# Design review: a minibinder against ESX-1 secretion-associated protein

The target is an ESX-1 secretion-associated protein from Mycobacteriaceae.

Target sequence: MGTSGSVAIAPEDALKICDNLQNDTDTMRQALGRIGNTIGDLQAHSYISDTMDAFQGKFESESSPQLLKVLNRADAAVAGTREVIRVQLERQASGAQAVQRA

Starting binder: EEEEEEEEEEAMEELEAEQEEFTERIEKVIEKAIKLLEEADKSEDDDYNEVALEKGLALIEKFLTEDILDAMEKALERIIKKM

Structure prediction before any mutation:
Amino acid sequence: MGTSGSVAIAPEDALKICDNLQNDTDTMRQALGRIGNTIGDLQAHSYISDTMDAFQGKFESESSPQLLKVLNRADAAVAGTREVIRVQLERQASGAQAVQRA
Amino acid sequence: EEEEEEEEEEAMEELEAEQEEFTERIEKVIEKAIKLLEEADKSEDDDYNEVALEKGLALIEKFLTEDILDAMEKALERIIKKM
């Protein structure tokens, strides 16, 4: 908190953090797929009951879609931040170009 | 000039530490949830399997609430401000 207004982060470094956060979102999406596969395997050969059928139904109709909404919103947040960074890079390039002409 | 690079490096380190902590929280919750589901996949105890499945799903649902998304958005907002 003591660094406010005194330090700027280079846009390339900011993009690296965005890449890492995108990788986190992709990892969560893959984990959701693994969870779905594990539930399917349980129904196929390990554990079958009315409770398990209800559990899979809730996962496919409620839990998975809700989690995908959160992941899609995370994707949008990262994409929006990348766009801000791209605009900042354009402003820096325009400013450097103007200084060179002067 | 060297002083400005040192301050930029500290700010970047702070953001990287925050991002790494966020990543670790994600990995811990996902690993624990998957472990519970895999234990249910290997177990023949129907009552234990039901509890493990419910716990695993509850962890995932609690983790991927709007709270975790808010933390991610705040980290991204700090990146923009420090740029």
């Amino acid at each position: 908190m003591g660094t406010s207004g005194s330090v700027a982060i280079a846009p390339e470094d900011a993009l690296k953090i965005c890449d890492n956060l995108q990788n986190d979102t992709d990892t969560m999406r893959q984990a959701l797929g693994r969870i779905g596969n594990t539930i399917g395997d349980l129904q196929a050969h390990s554990y079958i009951s009315d409770t398990m059928d209800a559990f899979q139904g809730k996962f496919e109709s409620e839990s998975s879609p809700q989690l995908l909404k959160v992941l899609n919103r995370a994707d949008a947040a990262v994409a929006g931040t990348r766009e801000v960074i791209r605009v900042q890079l354009e402003r820096q390039a325009s400013g450097a170009q103007a200084v060179q002409r002067a | 000039e060297e002083e400005e690079e040192e301050e930029e490096e500290e700010a970047m380190e702070e953001l990287e530490a925050e991002q790494e902590e966020f990543t670790e929280r994600i990995e811990k919750v996902i690993e624990k949830a998957i472990k519970l589901l895999e234990e249910a996949d290997k177990s023949e105890d129907d009552d234990y399997n039901e509890v493990a499945l419910e716990k695993g799903l509850a962890l995932i649902e609690k983790f991927l609430t709007e709270d975790i998304l808010d933390a991610m958005e705040k980290a991204l907002e700090r990146i923009i401000k420090k740029m």

All structures here are computed models of the complex, and all binding outcomes are predictions drawn from them rather than measurements.

## Helix contacts around target T81 and M28

The first variant, D46K/E61L/L76E, is predicted to be deleterious relative to the starting design, which remains the baseline. All three changes lie in binder helix 2, where L76 rests against target L21, A77, V78 and T81, E61 hydrogen-bonds to target S63, and D46 has no stable partner. The variant cannot be placed reliably on the target. A charge in the largely nonpolar site of L76 is a plausible cause, though leucine at 61 also cannot form the side-chain hydrogen bond.

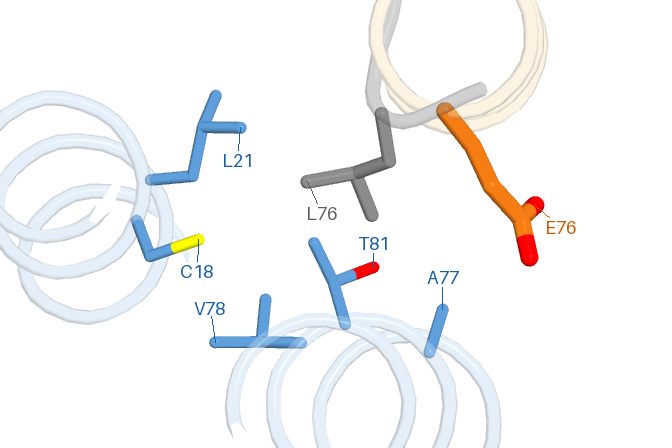
L76E laid onto the baseline pose, with the old side chain gray, the new one orange, and target C18, L21, A77, V78 and T81 blue. These views use one predicted model apiece and draw its polar contacts as dashes; the text counts only contacts that most of the models share.

E7W/E50N/I80S is also predicted to be deleterious. In the baseline, binder E7 in helix 1 meets target V7, while E50 and I80 in helix 2 meet target T51 and T81. The variant's pose is too uncertain to read new contacts. Serine at 80 may give up useful nonpolar surface, but no change is isolated.

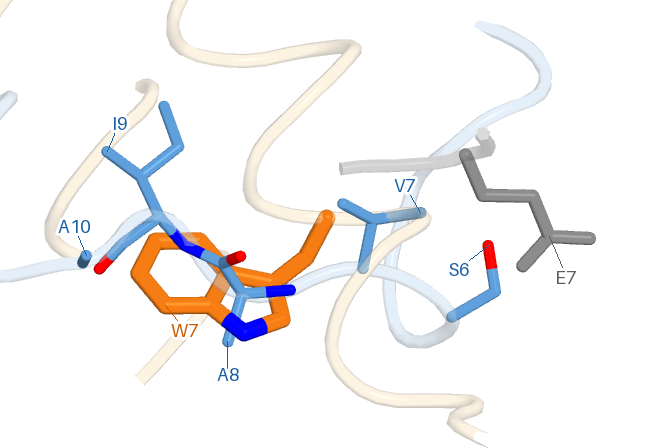
E7W laid onto the baseline pose beside target S6, V7, A8, I9 and A10.

The prediction for I26T/E38K/I80V is deleterious. Binder I26 in helix 1 normally lies against target D24 and M28, I80 touches target T81, and E38 makes no lasting contact. Again the model finds no dependable arrangement. Both isoleucines become smaller, which could loosen the packing of both helices at once.

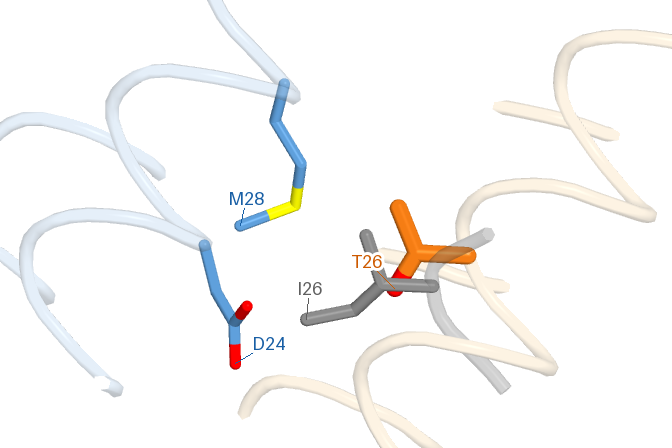
I26T beside target D24 and M28.

T23K/I26A, in helix 1, is likewise predicted to be deleterious, so the starting design stays. The changes remove the threonine that hydrogen-bonds to target D24 and most of the side chain covering target M28. Lysine could in principle pair with the aspartate, but there is no trustworthy pose to show it, and either loss might matter.

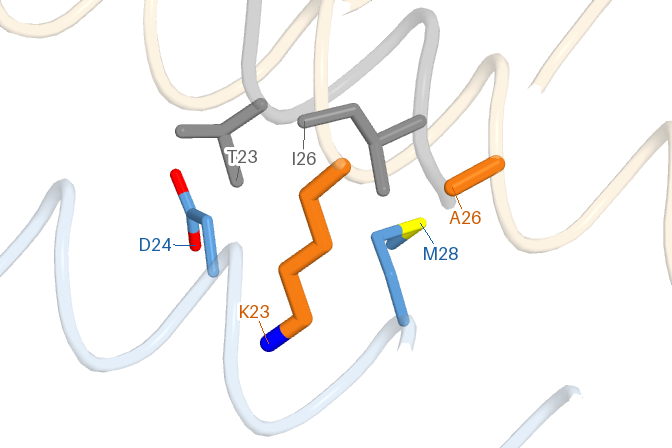
T23K/I26A with target D24 and M28.

## The nonpolar faces around target I35 and L21

I60V/A75L is predicted to be strongly beneficial and becomes the baseline. In helix 2, binder I60 touches target I35 and L67, whereas the shorter valine keeps only the former in this model. Binder A75 has no regular partner, but leucine there reaches target L21. Extra hydrophobic burial at 75 is a reasonable explanation, although its effect cannot be separated from that of the valine.

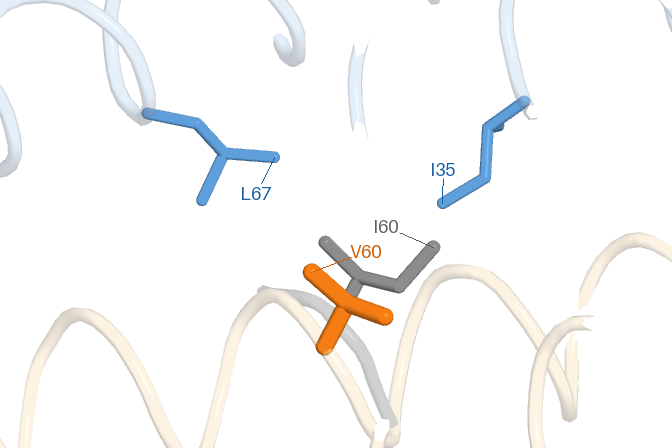
I60V with target I35 and L67.

Adding F22I/D41S/M83L is predicted to be beneficial, and all three changes are carried forward. In helix 1, position 22 keeps target L21 but leaves target D24, and position 41 stays against target L42 while shedding its charge. The terminal leucine retains target P11 and I85 without the methionine's contact to target Q88. Elsewhere, binder E16 gains target I17, N49 gains target Y47, and Q19 hydrogen-bonds to target D24. Since the changed residues gain no partners, the benefit may come from a small adjustment in how the helices sit.

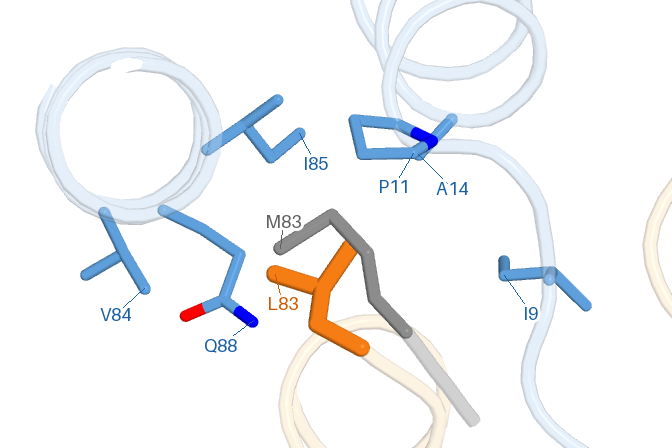
M83L among target I9, P11, A14, V84, I85 and Q88.

V60W/L76T comes out neutral in the prediction and is not kept. Binder V60, touching target I35 and L67 in this baseline, becomes a tryptophan spanning target M28, A31 and I35. Threonine at 76 holds target A77 and T81 but loses target L21 and V78. Binder I79 also picks up target T81, while I30 leaves target M28. The larger ring may offset the smaller threonine, or both positions may simply tolerate these substitutions.

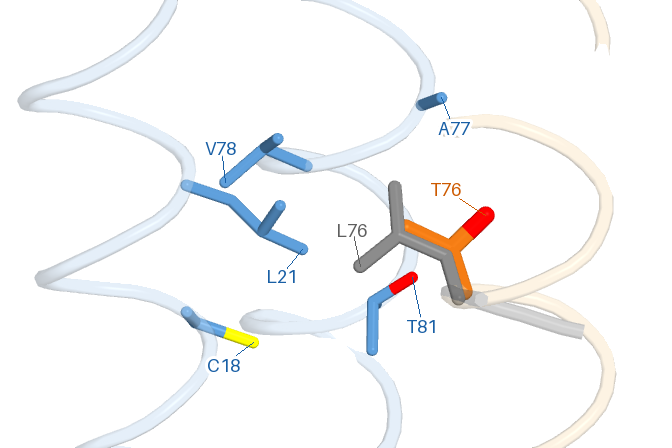
L76T facing target C18, L21, A77, V78 and T81.

## Helix 1 and its neighbors, from target V7 to Y47

A deleterious effect is predicted for I22V/E38A/E44I. Binder I22 sits against target L21, but valine only grazes that residue and target D24. Alanine at 38 loses a faint contact with target T38, and loop position 44 has no steady partner in either form. Binder L83 gains target V84, while the Q19 bond to target D24 disappears. Thinner packing at 22 seems the likeliest cause.

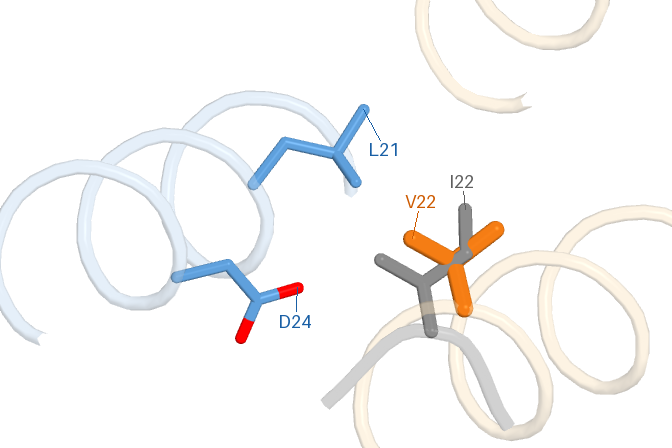
I22V next to target L21 and D24.

E7R/S41R is predicted to be neutral, leaving the baseline in place. Arginine at 7 touches target V7 as glutamate does. Arginine at 41 keeps target L42 and adds a salt bridge to target D41, while binder Q19 loses its bond to target D24. A salt bridge can cost as much in desolvation and lost flexibility as it returns, which may apply here.

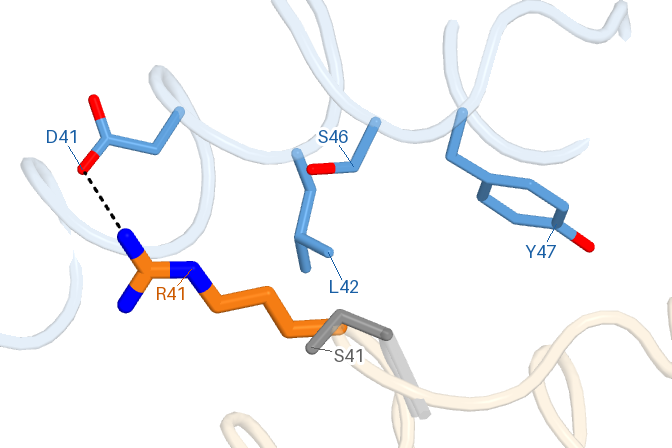
S41R with target D41, L42, S46 and Y47.

For I26H/E50T, the predicted effect is deleterious. Both residues keep their partners: target D24 and M28 for position 26, and target T51 for position 50. The losses appear elsewhere, in the bond from binder Q19 to target D24 and the contacts of S41 with target L42 and N49 with target Y47. A polar, flat histidine may suit the methionine less well than isoleucine, consistent with the earlier threonine and alanine variants, though each has accompanying changes.

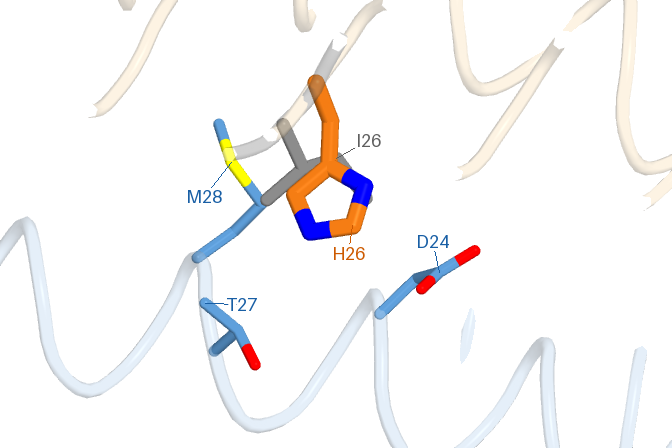
I26H against target D24, T27 and M28.

E1L/I79V is neutral by prediction and is set aside. The binder's first residue makes no stable contact before or after, and valine at 79 in helix 2 still reaches target A14 and I17, which may explain the tolerance. Binder E16 loses target I17 and Q19 loses its bond to target D24, at no apparent net cost.

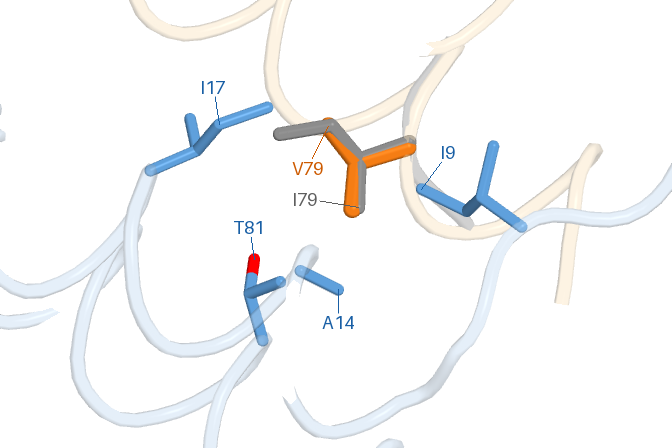
I79V among target I9, A14, I17 and T81.

## The central interface and its flanks

N49I/F63L is predicted to be beneficial and forms the new baseline. Both changes are in helix 2. Isoleucine at 49 keeps the contact with target Y47, offering the ring a nonpolar surface in place of an amide. Binder F63 has no consistent partner, whereas leucine reaches target M28. Binder L37 also gains target R34 and T38, and L64 gains target V70. Better hydrophobic fit plausibly outweighs the losses: the Q19 bond to target D24, and the contacts of S41 with target L42 and M72 with target A74.

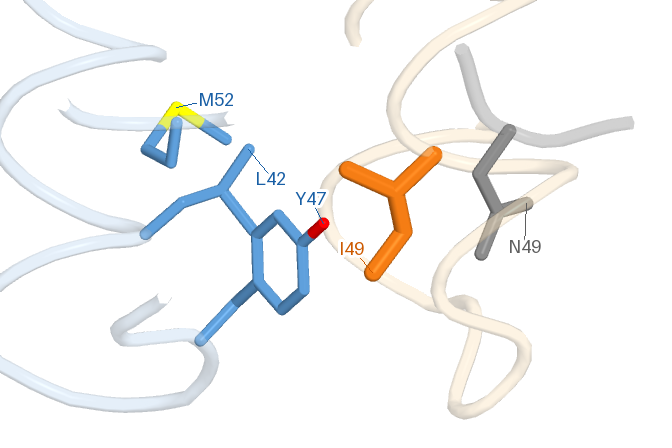
N49I beside target L42, Y47 and M52.

The model predicts L57N/E61K to be deleterious. Binder L57, in helix 2, nestles among target I35, F55, F59 and S63. Asparagine retains target F55 and hydrogen-bonds to target S63, but leaves the other two. Lysine at 61 merely touches target S63, giving up the glutamate's hydrogen bond and its contact with target L67, and binder L37 loses target R34. The new polar bond appears to be poor compensation for a leucine in an aromatic pocket.

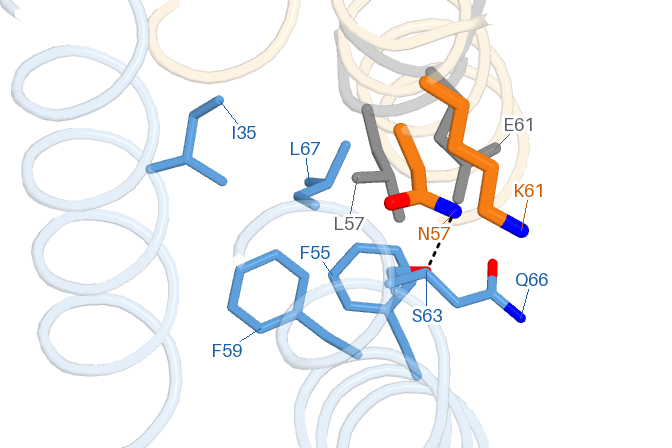
L57N/E61K with target I35, F55, F59, S63, Q66 and L67.

I34E/L69P has a neutral predicted effect and is not adopted. In helix 1, position 34 exchanges packing against target R34 for a salt bridge with it. In helix 2, L69 covers target V70, R73 and A74, while proline only brushes the valine. Binder E73 loses its salt bridge to target R73 and L37 leaves target R34, but I22 and M72 regain target L21 and A74. These shifts may cancel, though the contacts do not explain why a helix-disrupting proline is tolerated.

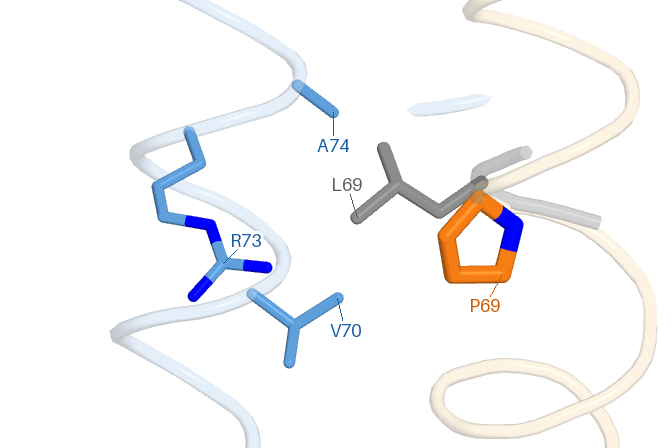
L69P opposite target V70, R73 and A74.

T23G/L53G/G56I is predicted to be deleterious. Glycine at 23 loses the hydrogen bond to target D24. Binder L53 in helix 2 contacts target T38, L42, M52 and F55, whereas glycine hardly reaches even the phenylalanine. Position 56 moves from skimming target I35 to resting on target F55. Other contacts reshuffle, with binder L15 gaining target I17 and L64 losing target M28, among others. The glycines probably leave gaps and make the helices more flexible, which isoleucine at 56 does not appear to repair.

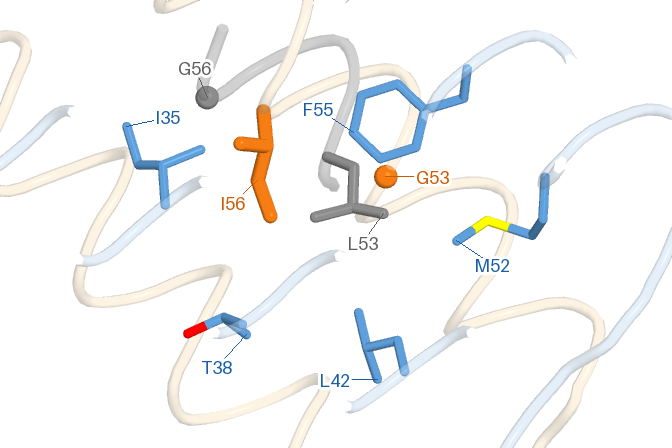
L53G/G56I with target I35, T38, L42, M52 and F55.

For E8K/E61K the prediction is neutral, and the baseline stands. Binder E8 in helix 1 lightly touches the target loop from V7 to A10, while lysine settles on target V7 and A8. Lysine at 61 keeps target L67 but loses the bond to target S63. Binder L37 and L53 also lose target T38 and L42, respectively. Tolerance of E61K here points to L57N as the main liability in the earlier pair, unless E8K masks a cost.

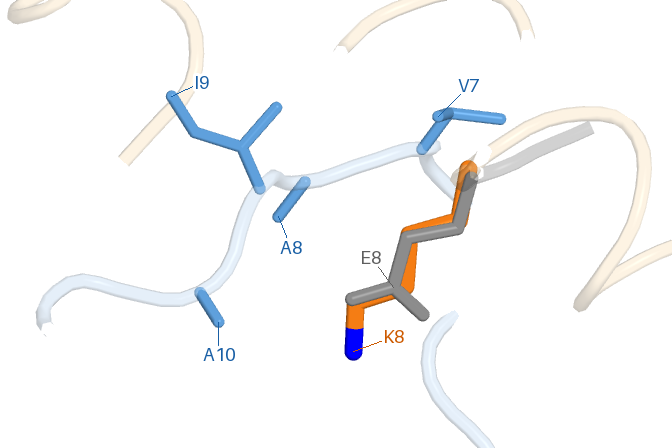
E8K alongside target V7, A8, I9 and A10.

## The interface as a whole

The best design carries F22I/D41S/N49I/I60V/F63L/A75L/M83L and is predicted to bind far better than the start.

Final binder: EEEEEEEEEEAMEELEAEQEEITERIEKVIEKAIKLLEEASKSEDDDYIEVALEKGLALVEKLLTEDILDAMEKLLERIIKKL

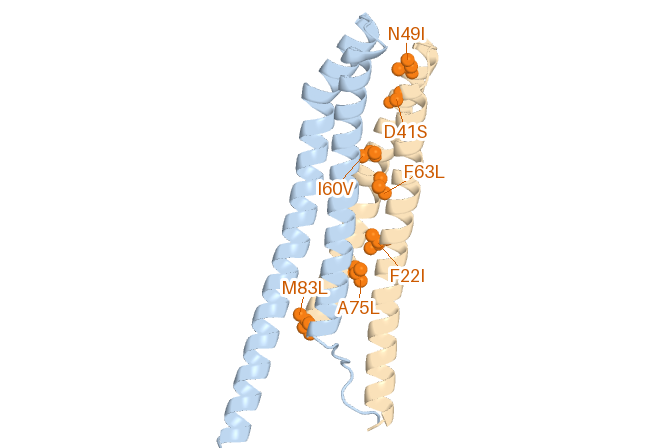
The final complex, with the target pale blue, the binder pale orange, and side chains that differ from the start as orange spheres.

The predictions favor a continuous aliphatic face across both binder helices. I26, I30, L63 and L64 gather around target M28, while L37, L53, L57 and V60 cover the region of target I35 and F55. Binder I49 meets target Y47 at one end, and L76, I80 and L83 follow the target helix from A77 to I85 at the other. Valine at 60 with leucine at 75 gives the largest predicted gain, although L75 is not a steady contact in the final model.

Polar support comes from binder Q19 and T23, which hydrogen-bond to target N20 and D24, and from the K82 backbone pairing with target I9. The additional Q19 bond to target D24 and the E61 bond to target S63 appear dispensable, and variants that add salt bridges bring no predicted gain.

Because every variant combines changes, advice on single positions remains an inference. The predictions favor keeping isoleucine at 22, 26 and 80, threonine at 23, and leucine at 53 and 57. They argue against smaller or more polar replacements at those hydrophobic positions, and against a negative charge at 76.